The target was a SiaC family regulatory phosphoprotein domain-containing protein from Bacteroidota.

Target sequence: MESILIEATHSTPAINFNMDGRLMIEGRSLPEDVNKFYKPLIEWIVKLAAESVKMDINLEYLNSASSKKLLELLRIMDANSRIKSLIVNWHYEEGDDDSLEMGQIFEEVLNRAIFHYHEYAEAA

Starting nanobody, numbered sequentially rather than by an antibody scheme: EVQLVESGGGLVEAGGSLRLSCVASGLTLSTSFLAWFRQVPGQEREFVSHIGRKYGYTYYADSVKGRFTISRDNAKNAMYLQMNELKPDDTAVYYCAAIDDLLVNIRPADGYDFWGQGTQVTVSS

Here is the predicted structure of the unmutated complex.
């Protein structure tokens, strides 16, 4: 099992999924084929053996289909009893109420993941 | 058997207040995602407000923000909508909606499984 590293495009986020449980998704998610983009990520998450997971999520834009896939990734980890600690660092731009709302909805759906919200200043 | 029953609707003058209630049976509201929607004849149901099941985060449509307050009473298995500073544009049938399963997006009506029959709110000028 190897780490996943994917560079961002205008419509797909950067991915850095490490076998040691340090996970990152950053950028914009509006791929033309949501299932094709997220399928290998979901398959990788199913096999993750790390006992401590910290996921940094920093999405400037996330369409409805992508939000379902991101939640699926999180639910798989939330339900995996081998993962003893699941921390989600939810990053959002100051004033982006839609992003904060989405993070809070995800937190309400999950059973044991611990969310930390990180507001950052709007880029000049 | 799940039943959601709204009450508290009626006729009120602009600027007035109403408090809507939704009482559930067959469903435990304290572990459910809850929302209010409203509908004017000939239009689709419009999102009004939502309250989360775990931490109770609340959300409002822009048109009602600051005037409406959603709440729940777990002891009575009930949800409420306090509506202040009512306007003629608030005239609609108000529906209680709930789901006790997965919810990804709180605003579309098709995300909710259980619905009441509605209560009429009429705001006169």
């Amino acid at each position: 099992m190897e780490s996943i590293l994917i560079e961002a495009t205008h419509s797909t986020p950067a991915i850095n999924f490490n076998m040691d449980g340090r996970l990152m998704i950053e950028g914009r998610s509006l791929p033309e084929d949501v299932n094709k983009f997220y399928k290998p990520l979901i398959e990788w998450i199913v096999k993750l053996a790390a006992e401590s997971v910290k996921m940094d999520i920093n999405l400037e834009y996330l369409n409805s289909a992508s939000s379902k896939k991101l939640l699926e990734l999180l639910r798989i980890m939330d339900a995996n009893s081998r993962i003893k600690s699941l921390i989600v660092n939810w990053h959002y731009e100051e004033g982006d109420d839609d992003s904060l709302e989405m993070g809070q909805i995800f937190e309400e759906v999950l059973n044991r993941a611990i969310f930390h919200y990180h507001e950052y200043a709007e880029a000049a | 058997e799940v039943q959601l029953v709204e009450s508290g609707g009626g006729l009120v003058e602009a600027g007035g207040s109403l408090r809507l209630s939704c009482v559930a049976s067959g469903l435990t509201l304290s572990t459910s995602f809850l929302a209010w929607f409203r509908q004017v004849p000939g239009q689709e149901r419009e999102f009004v407000s939502h309250i989360g099941r775990k931490y109770g985060y609340t959300y409002y449509a822009d048109s009602v923000k600051g005037r409406f307050t959603i709440s729940r009473d777990n002891a009575k298995n009930a949800m409420y909508l306090q509506m202040n500073e009512l306007k003629p544009d608030d005239t609609a049938v108000y529906y209680c909606a709930a789901i006790d399963d997965l919810l990804v997006n709180i605003r579309p009506a098709d995300g909710y499984d259980f619905w009441g029959q509605g209560t009429q709110v009429t705001v006169s000028s």

All structures and changes in binding described here were predicted, not measured.

The first mutant, Tyr59Asp in the binder's CDR2, was predicted to bind more weakly than the starting design. The tyrosine had rested against target Glu101 and hydrogen-bonded to target Gln104, whereas the mutant could not be placed reliably on the target. Aspartate removed the ring and probably brought a negative charge near an acidic stretch of helix.

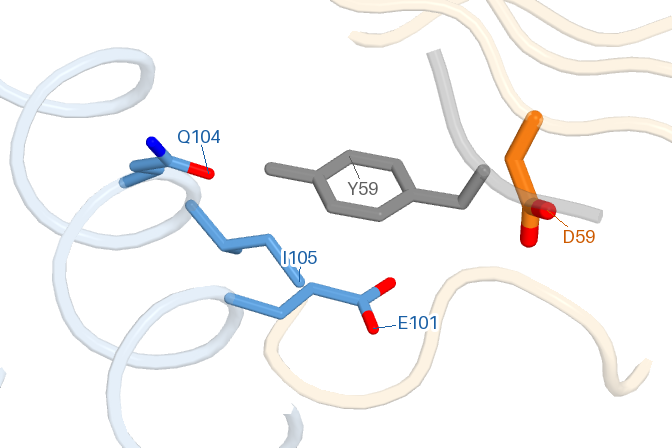
Tyr59Asp beside target Glu101, Gln104 and Ile105, with the old side chain in gray, the new one in orange and target residues in blue. These views use one predicted model apiece and draw its polar contacts as dashes; the description keeps to bonds found in a majority of the models.

Asn105Ser, in CDR3, increased predicted affinity over the starting design and was carried forward. The asparagine had made no consistent contact, and the serine only grazed target Ile105. A smaller polar residue may have fitted more easily at this edge of the interface, but so faint a contact did not explain the gain.

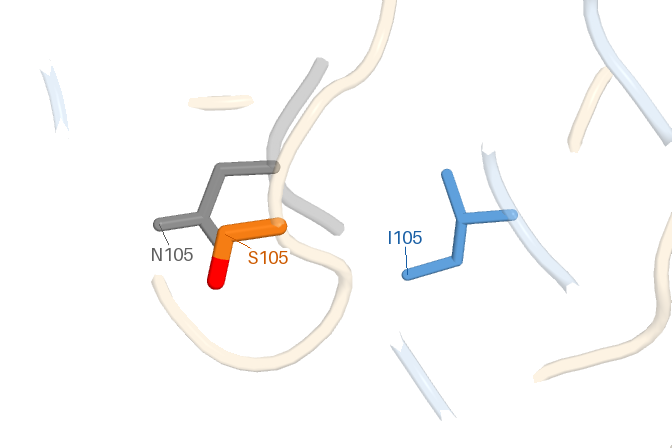
Asn105Ser in the binder, shown with target Ile105.

Adding Leu103Gly gave a further predicted gain, and it too was kept. The leucine had only brushed target Ile105 and Val109, and glycine was similarly peripheral, but the surrounding CDR3 contacts changed. Binder Asp101 gained a salt bridge to target Arg75. Binder Leu102 exchanged its packing on target Leu71 and Arg75 for a backbone hydrogen bond to Arg75 and packing on Val109, while binder Ile106 lost its contact with target Glu101. Glycine's flexibility may have let the loop settle into a more favorable shape.

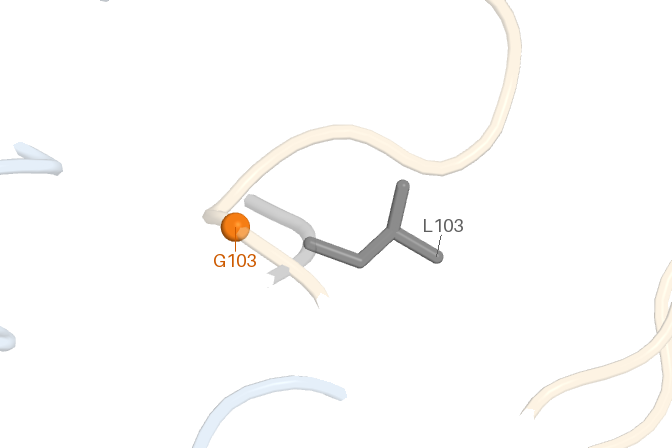
Leu103Gly, with no target residue near enough to be drawn.

Phe33Leu, in CDR1, was predicted to bind much more weakly than the best design so far, now the Leu103Gly/Asn105Ser mutant. The phenylalanine had lain against target Glu108 and Val109, and with leucine no dependable binding arrangement emerged. Hydrophobic character alone was apparently not enough to replace the broad, flat ring.

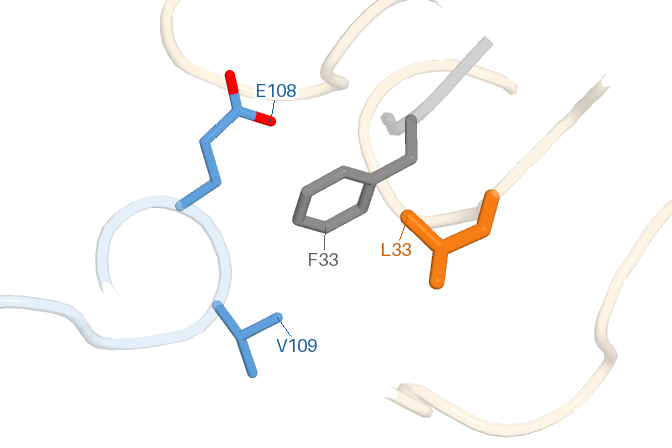
Phe33Leu next to target Glu108 and Val109.

Phe33Ser also produced a large predicted loss. Serine offered almost no nonpolar surface to cover target Glu108 and Val109, and the binder's placement again became uncertain. Together, the two substitutions suggested that the size and shape of the aromatic ring mattered here.

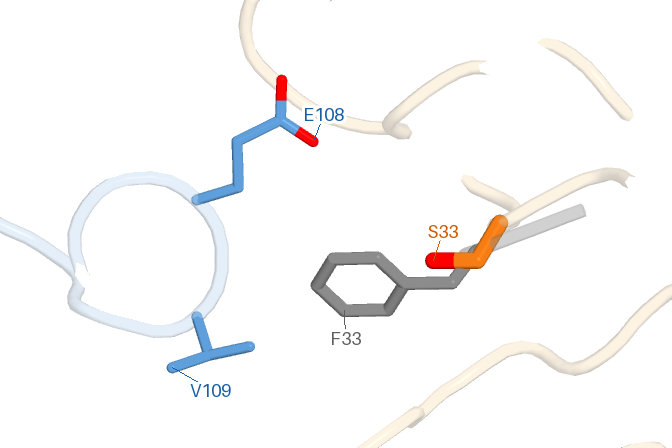
Phe33Ser with target Glu108 and Val109.

In CDR3, Leu102Trp sharply decreased predicted affinity. Tryptophan kept the packing on target Val109 and reached target Leu71, but the backbone hydrogen bond to target Arg75 disappeared. The bulky indole may have been hard for the loop to accommodate, despite the added hydrophobic contact.

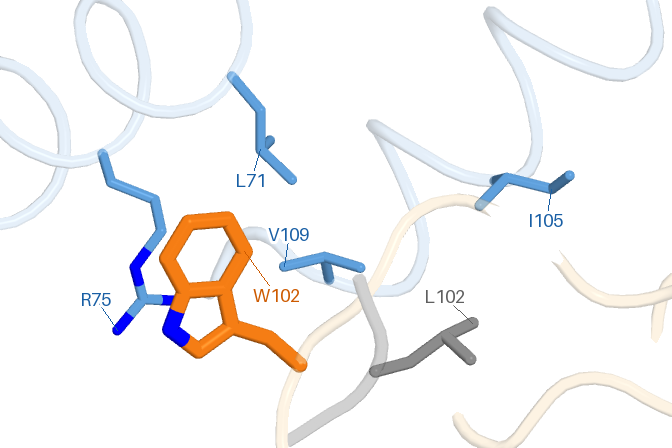
Leu102Trp among target Leu71, Arg75, Ile105 and Val109.

The Tyr59Ser mutant underperformed the best design so far in silico. A hydrogen bond to target Glu101 replaced tyrosine's packing on that residue and its bond to target Gln104. Binder Ile106 regained contact with target Glu101, but binder Leu102 lost its interactions with target Arg75 and Val109. A hydroxyl on a short side chain seemed a poor substitute for one held out on a ring.

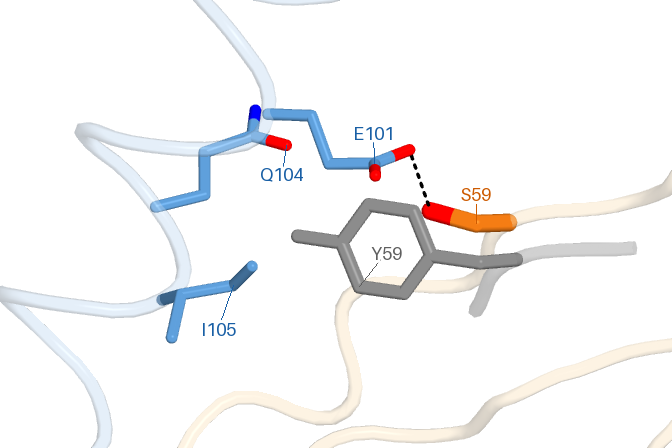
Tyr59Ser near target Glu101, Gln104 and Ile105.

Arg53Gly, in CDR2, was predicted to weaken binding. The arginine had hydrogen-bonded to the main chain of target Glu108 and Val109, while its own backbone also bonded to Glu108. Glycine retained only a glancing contact with Glu108, and binder Leu102 no longer packed against target Val109. Losing these bonds at the end of the target helix was a plausible cause.

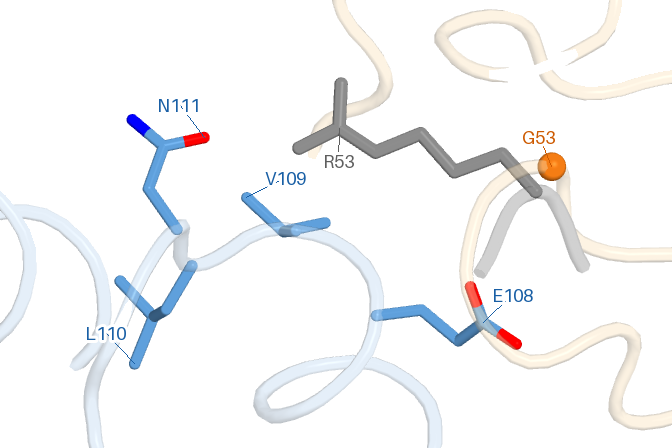
Arg53Gly alongside target Glu108, Val109, Leu110 and Asn111.

With Tyr59Arg, predicted affinity decreased steeply. Arginine preserved the packing on target Glu101 and the hydrogen bond to target Gln104, and even added a salt bridge to Glu101. Binder Leu102 lost its contact with target Val109, but the contacts did not account for so large a drop. A complementary charge was no guarantee of improvement, and tyrosine remained preferred over acidic, small polar and basic replacements.

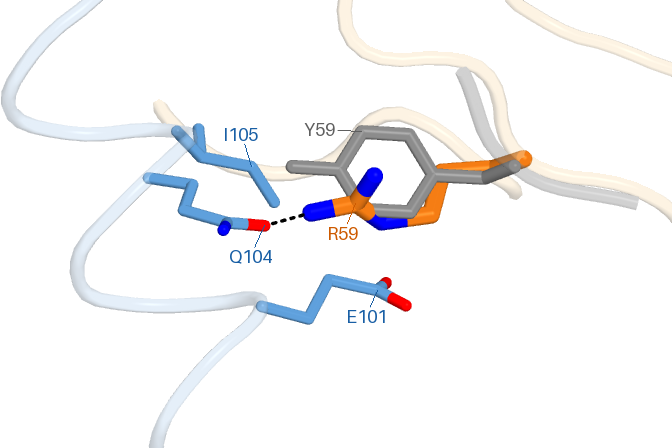
Tyr59Arg with target Glu101, Gln104 and Ile105.

Arg53His resulted in a predicted loss. Histidine kept the bond from its own backbone to target Glu108, but not arginine's bonds to the main chain of Glu108 and Val109. Packing between binder Leu102 and target Val109 was also lost. The shorter, stiffer side chain probably could not reach the same acceptors.

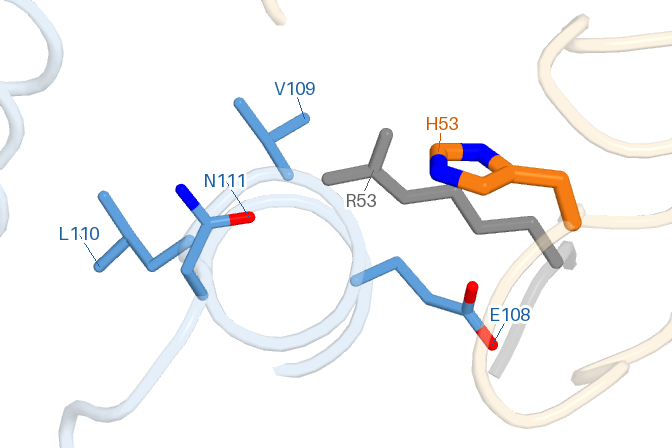
Arg53His beside target Glu108, Val109, Leu110 and Asn111.

The CDR3 mutation Arg107Phe was predicted to weaken binding greatly. Binder Arg107 had formed a salt bridge with target Glu101, which an uncharged ring could not reproduce, and the mutant had no reliably modelled position on the target. This suggested that the charge pair helped to anchor the loop.

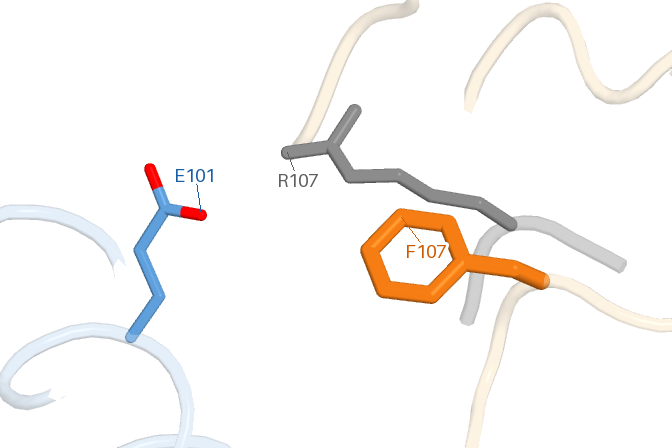
Arg107Phe in the binder, with target Glu101.

Arg53Lys was predicted to bind more weakly than the best design so far. Like histidine, lysine retained its backbone bond to target Glu108 but lost the bonds to the target's main chain. Binder Leu102 also lost its contacts with target Arg75 and Val109. Since positive charge alone did not suffice, the results at position 53 pointed to the reach and hydrogen-bonding geometry of arginine's guanidinium group.

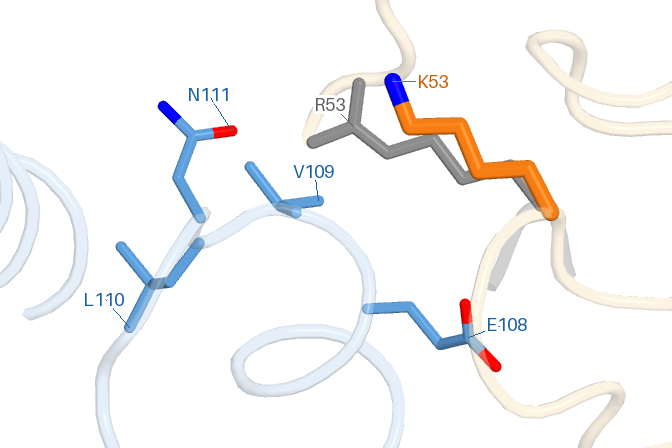
Arg53Lys near target Glu108, Val109, Leu110 and Asn111.

Tyr57Gly, in CDR2, underperformed by a wide margin in silico. The tyrosine had spread across target Gln104, Glu107 and Glu108, hydrogen-bonding to Glu107 and, through its backbone, to Glu108. With glycine, the arrangement of the complex was uncertain. Removing the ring likely stripped away an important packing surface and may also have loosened the loop.

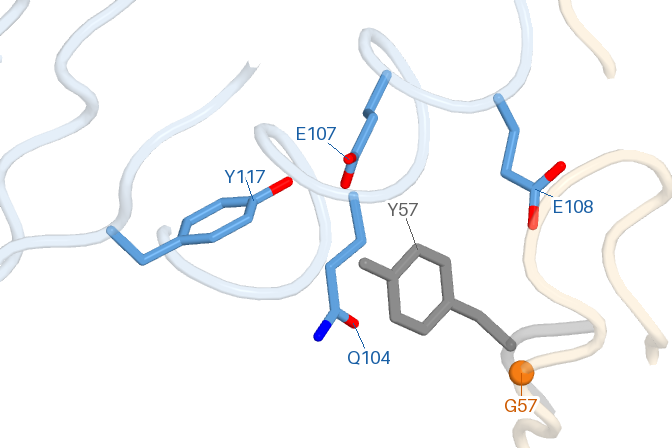
Tyr57Gly laid onto the earlier design's pose, with target Gln104, Glu107, Glu108 and Tyr117.

A large predicted loss followed Val104Ile in CDR3. Both side chains nestled against target Ser67, Lys68, Leu71 and Phe106, and the only contact lost was between binder Leu102 and target Val109. One extra carbon in a snug site could have displaced the loop, although the contacts alone left the size of the effect unexplained.

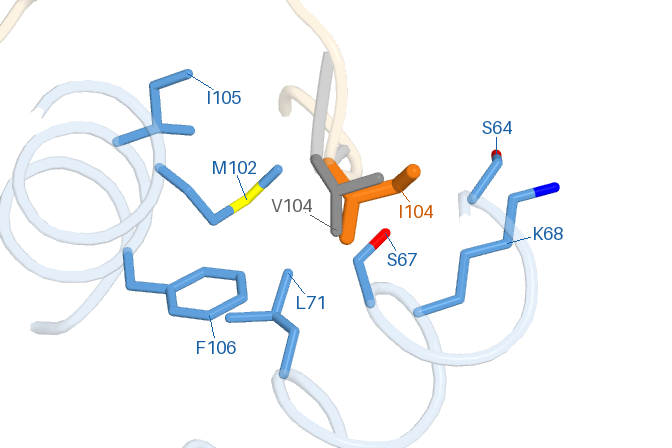
Val104Ile amid target Ser64, Ser67, Lys68, Leu71, Met102, Ile105 and Phe106.

Leu102Pro was predicted to strengthen binding, and joined Leu103Gly/Asn105Ser in the best design so far. Proline maintained the packing on target Val109 while giving up the backbone hydrogen bond to target Arg75. Tryptophan had lost the same bond with the opposite outcome, so that bond was unlikely to be decisive. The compact proline ring may instead have steadied the loop without crowding it.

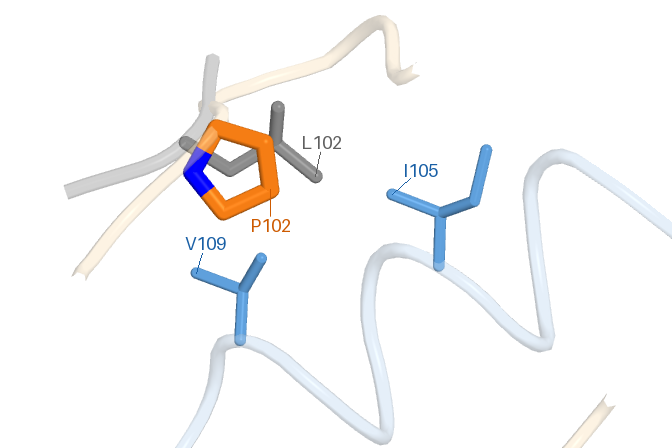
Leu102Pro next to target Ile105 and Val109.

On this new background, Tyr57His decreased predicted affinity. Histidine still lay against target Gln104 and Glu108 and kept its backbone bond to Glu108, but neither packed on nor bonded to target Glu107. Hydrogen bonds from binder Lys54 to the Glu107 main chain and from binder Tyr59 to Gln104 also vanished. The smaller ring appeared to fill only part of tyrosine's role.

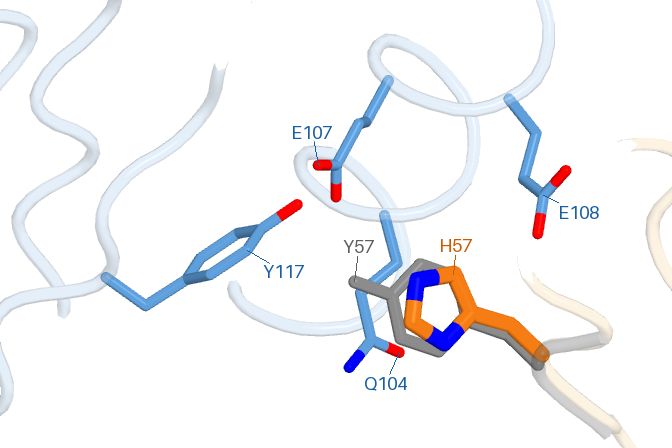
Tyr57His with target Gln104, Glu107, Glu108 and Tyr117.

The CDR2 mutant Tyr55Val was predicted to bind much more tightly than the best design so far, and the mutation was retained. Valine reproduced tyrosine's packing on target Glu107 and Glu108 and its backbone hydrogen bond to Glu108, while neighboring binder Lys54 gained packing against Glu107. The smaller, branched side chain may have let the loop sit more closely on the helix, though this modest change in contacts did not fully explain the large gain.

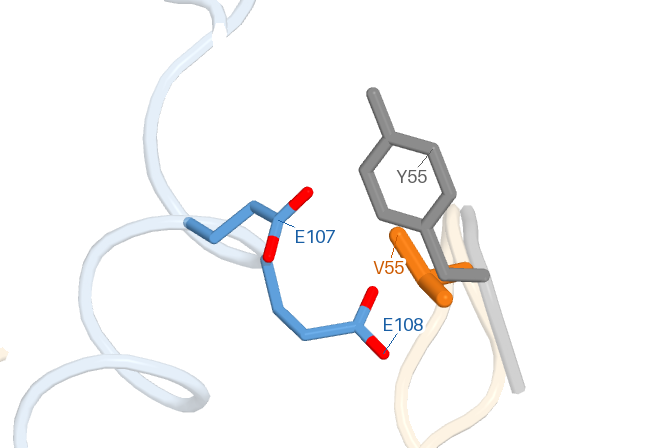
Tyr55Val beside target Glu107 and Glu108.

Tyr57Arg brought a large predicted loss relative to that design. Arginine formed a salt bridge with target Glu107 and stayed against target Gln104, but lost the packing on Glu107 and Glu108 and the backbone bond to Glu108. As at binder position 59, a new charge pair apparently could not compensate for removing a tyrosine.

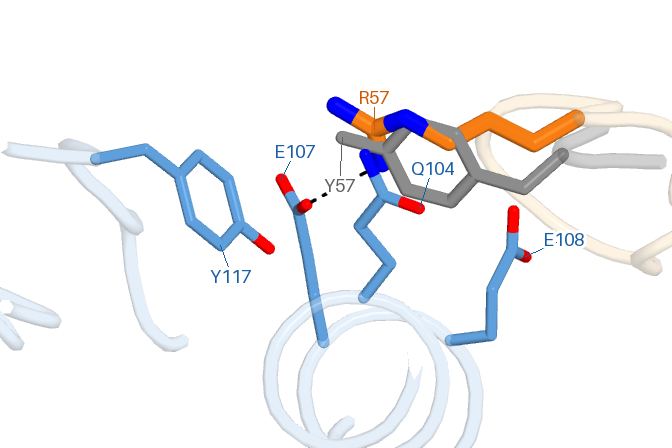
Tyr57Arg near target Gln104, Glu107, Glu108 and Tyr117.

The best design overall was Tyr55Val/Leu102Pro/Leu103Gly/Asn105Ser. It was predicted to bind much more tightly than the starting nanobody, and its interface was modelled with confidence.

Final sequence: EVQLVESGGGLVEAGGSLRLSCVASGLTLSTSFLAWFRQVPGQEREFVSHIGRKVGYTYYADSVKGRFTISRDNAKNAMYLQMNELKPDDTAVYYCAAIDDPGVSIRPADGYDFWGQGTQVTVSS

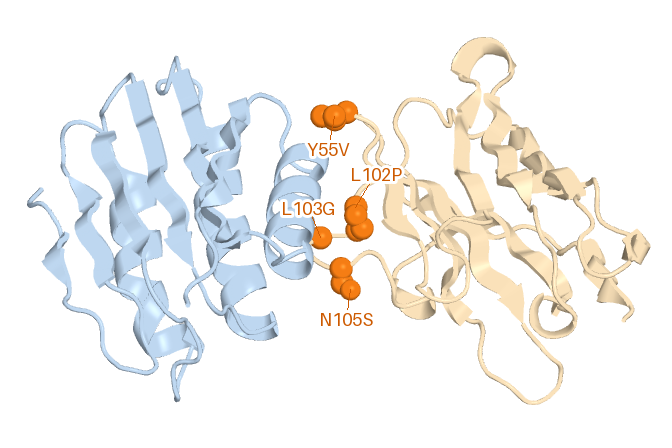
The whole final complex, with the target in pale blue, the binder in pale orange and the side chains that differ from the start as orange spheres.

The predictions favored a binder that covered the target's acidic helix, from Glu101 to Val109, with aromatic rings and well-placed hydrogen bonds. Target Glu108 was the focus, bonded by the CDR2 backbone from binder positions 53 through 57. Binder Phe33 was preferred against target Glu108 and Val109, binder Tyr57 across target Gln104, Glu107 and Glu108, and binder Tyr59 beside target Glu101 and Gln104. Binder position 53 favored arginine, which, along with Lys54, bonded to the target's main chain around the end of the helix. At position 55, compact valine did much better than tyrosine.

In CDR3, the predictions favored binder Val104 against target Ser67, Lys68, Leu71 and Phe106, binder Pro102 on target Val109, and small residues at binder positions 103 and 105. Binder Arg107 supplied the positive partner for target Glu101. Binder Asp101 paired with target Arg75 and binder Ile106 rested on target Ile105, though neither was tested by mutation. The changes to avoid, by these predictions, were replacing the aromatic residues at binder positions 33, 57 and 59, even where a salt bridge resulted, giving up the arginines at 53 and 107, and adding bulk at 102 or 104.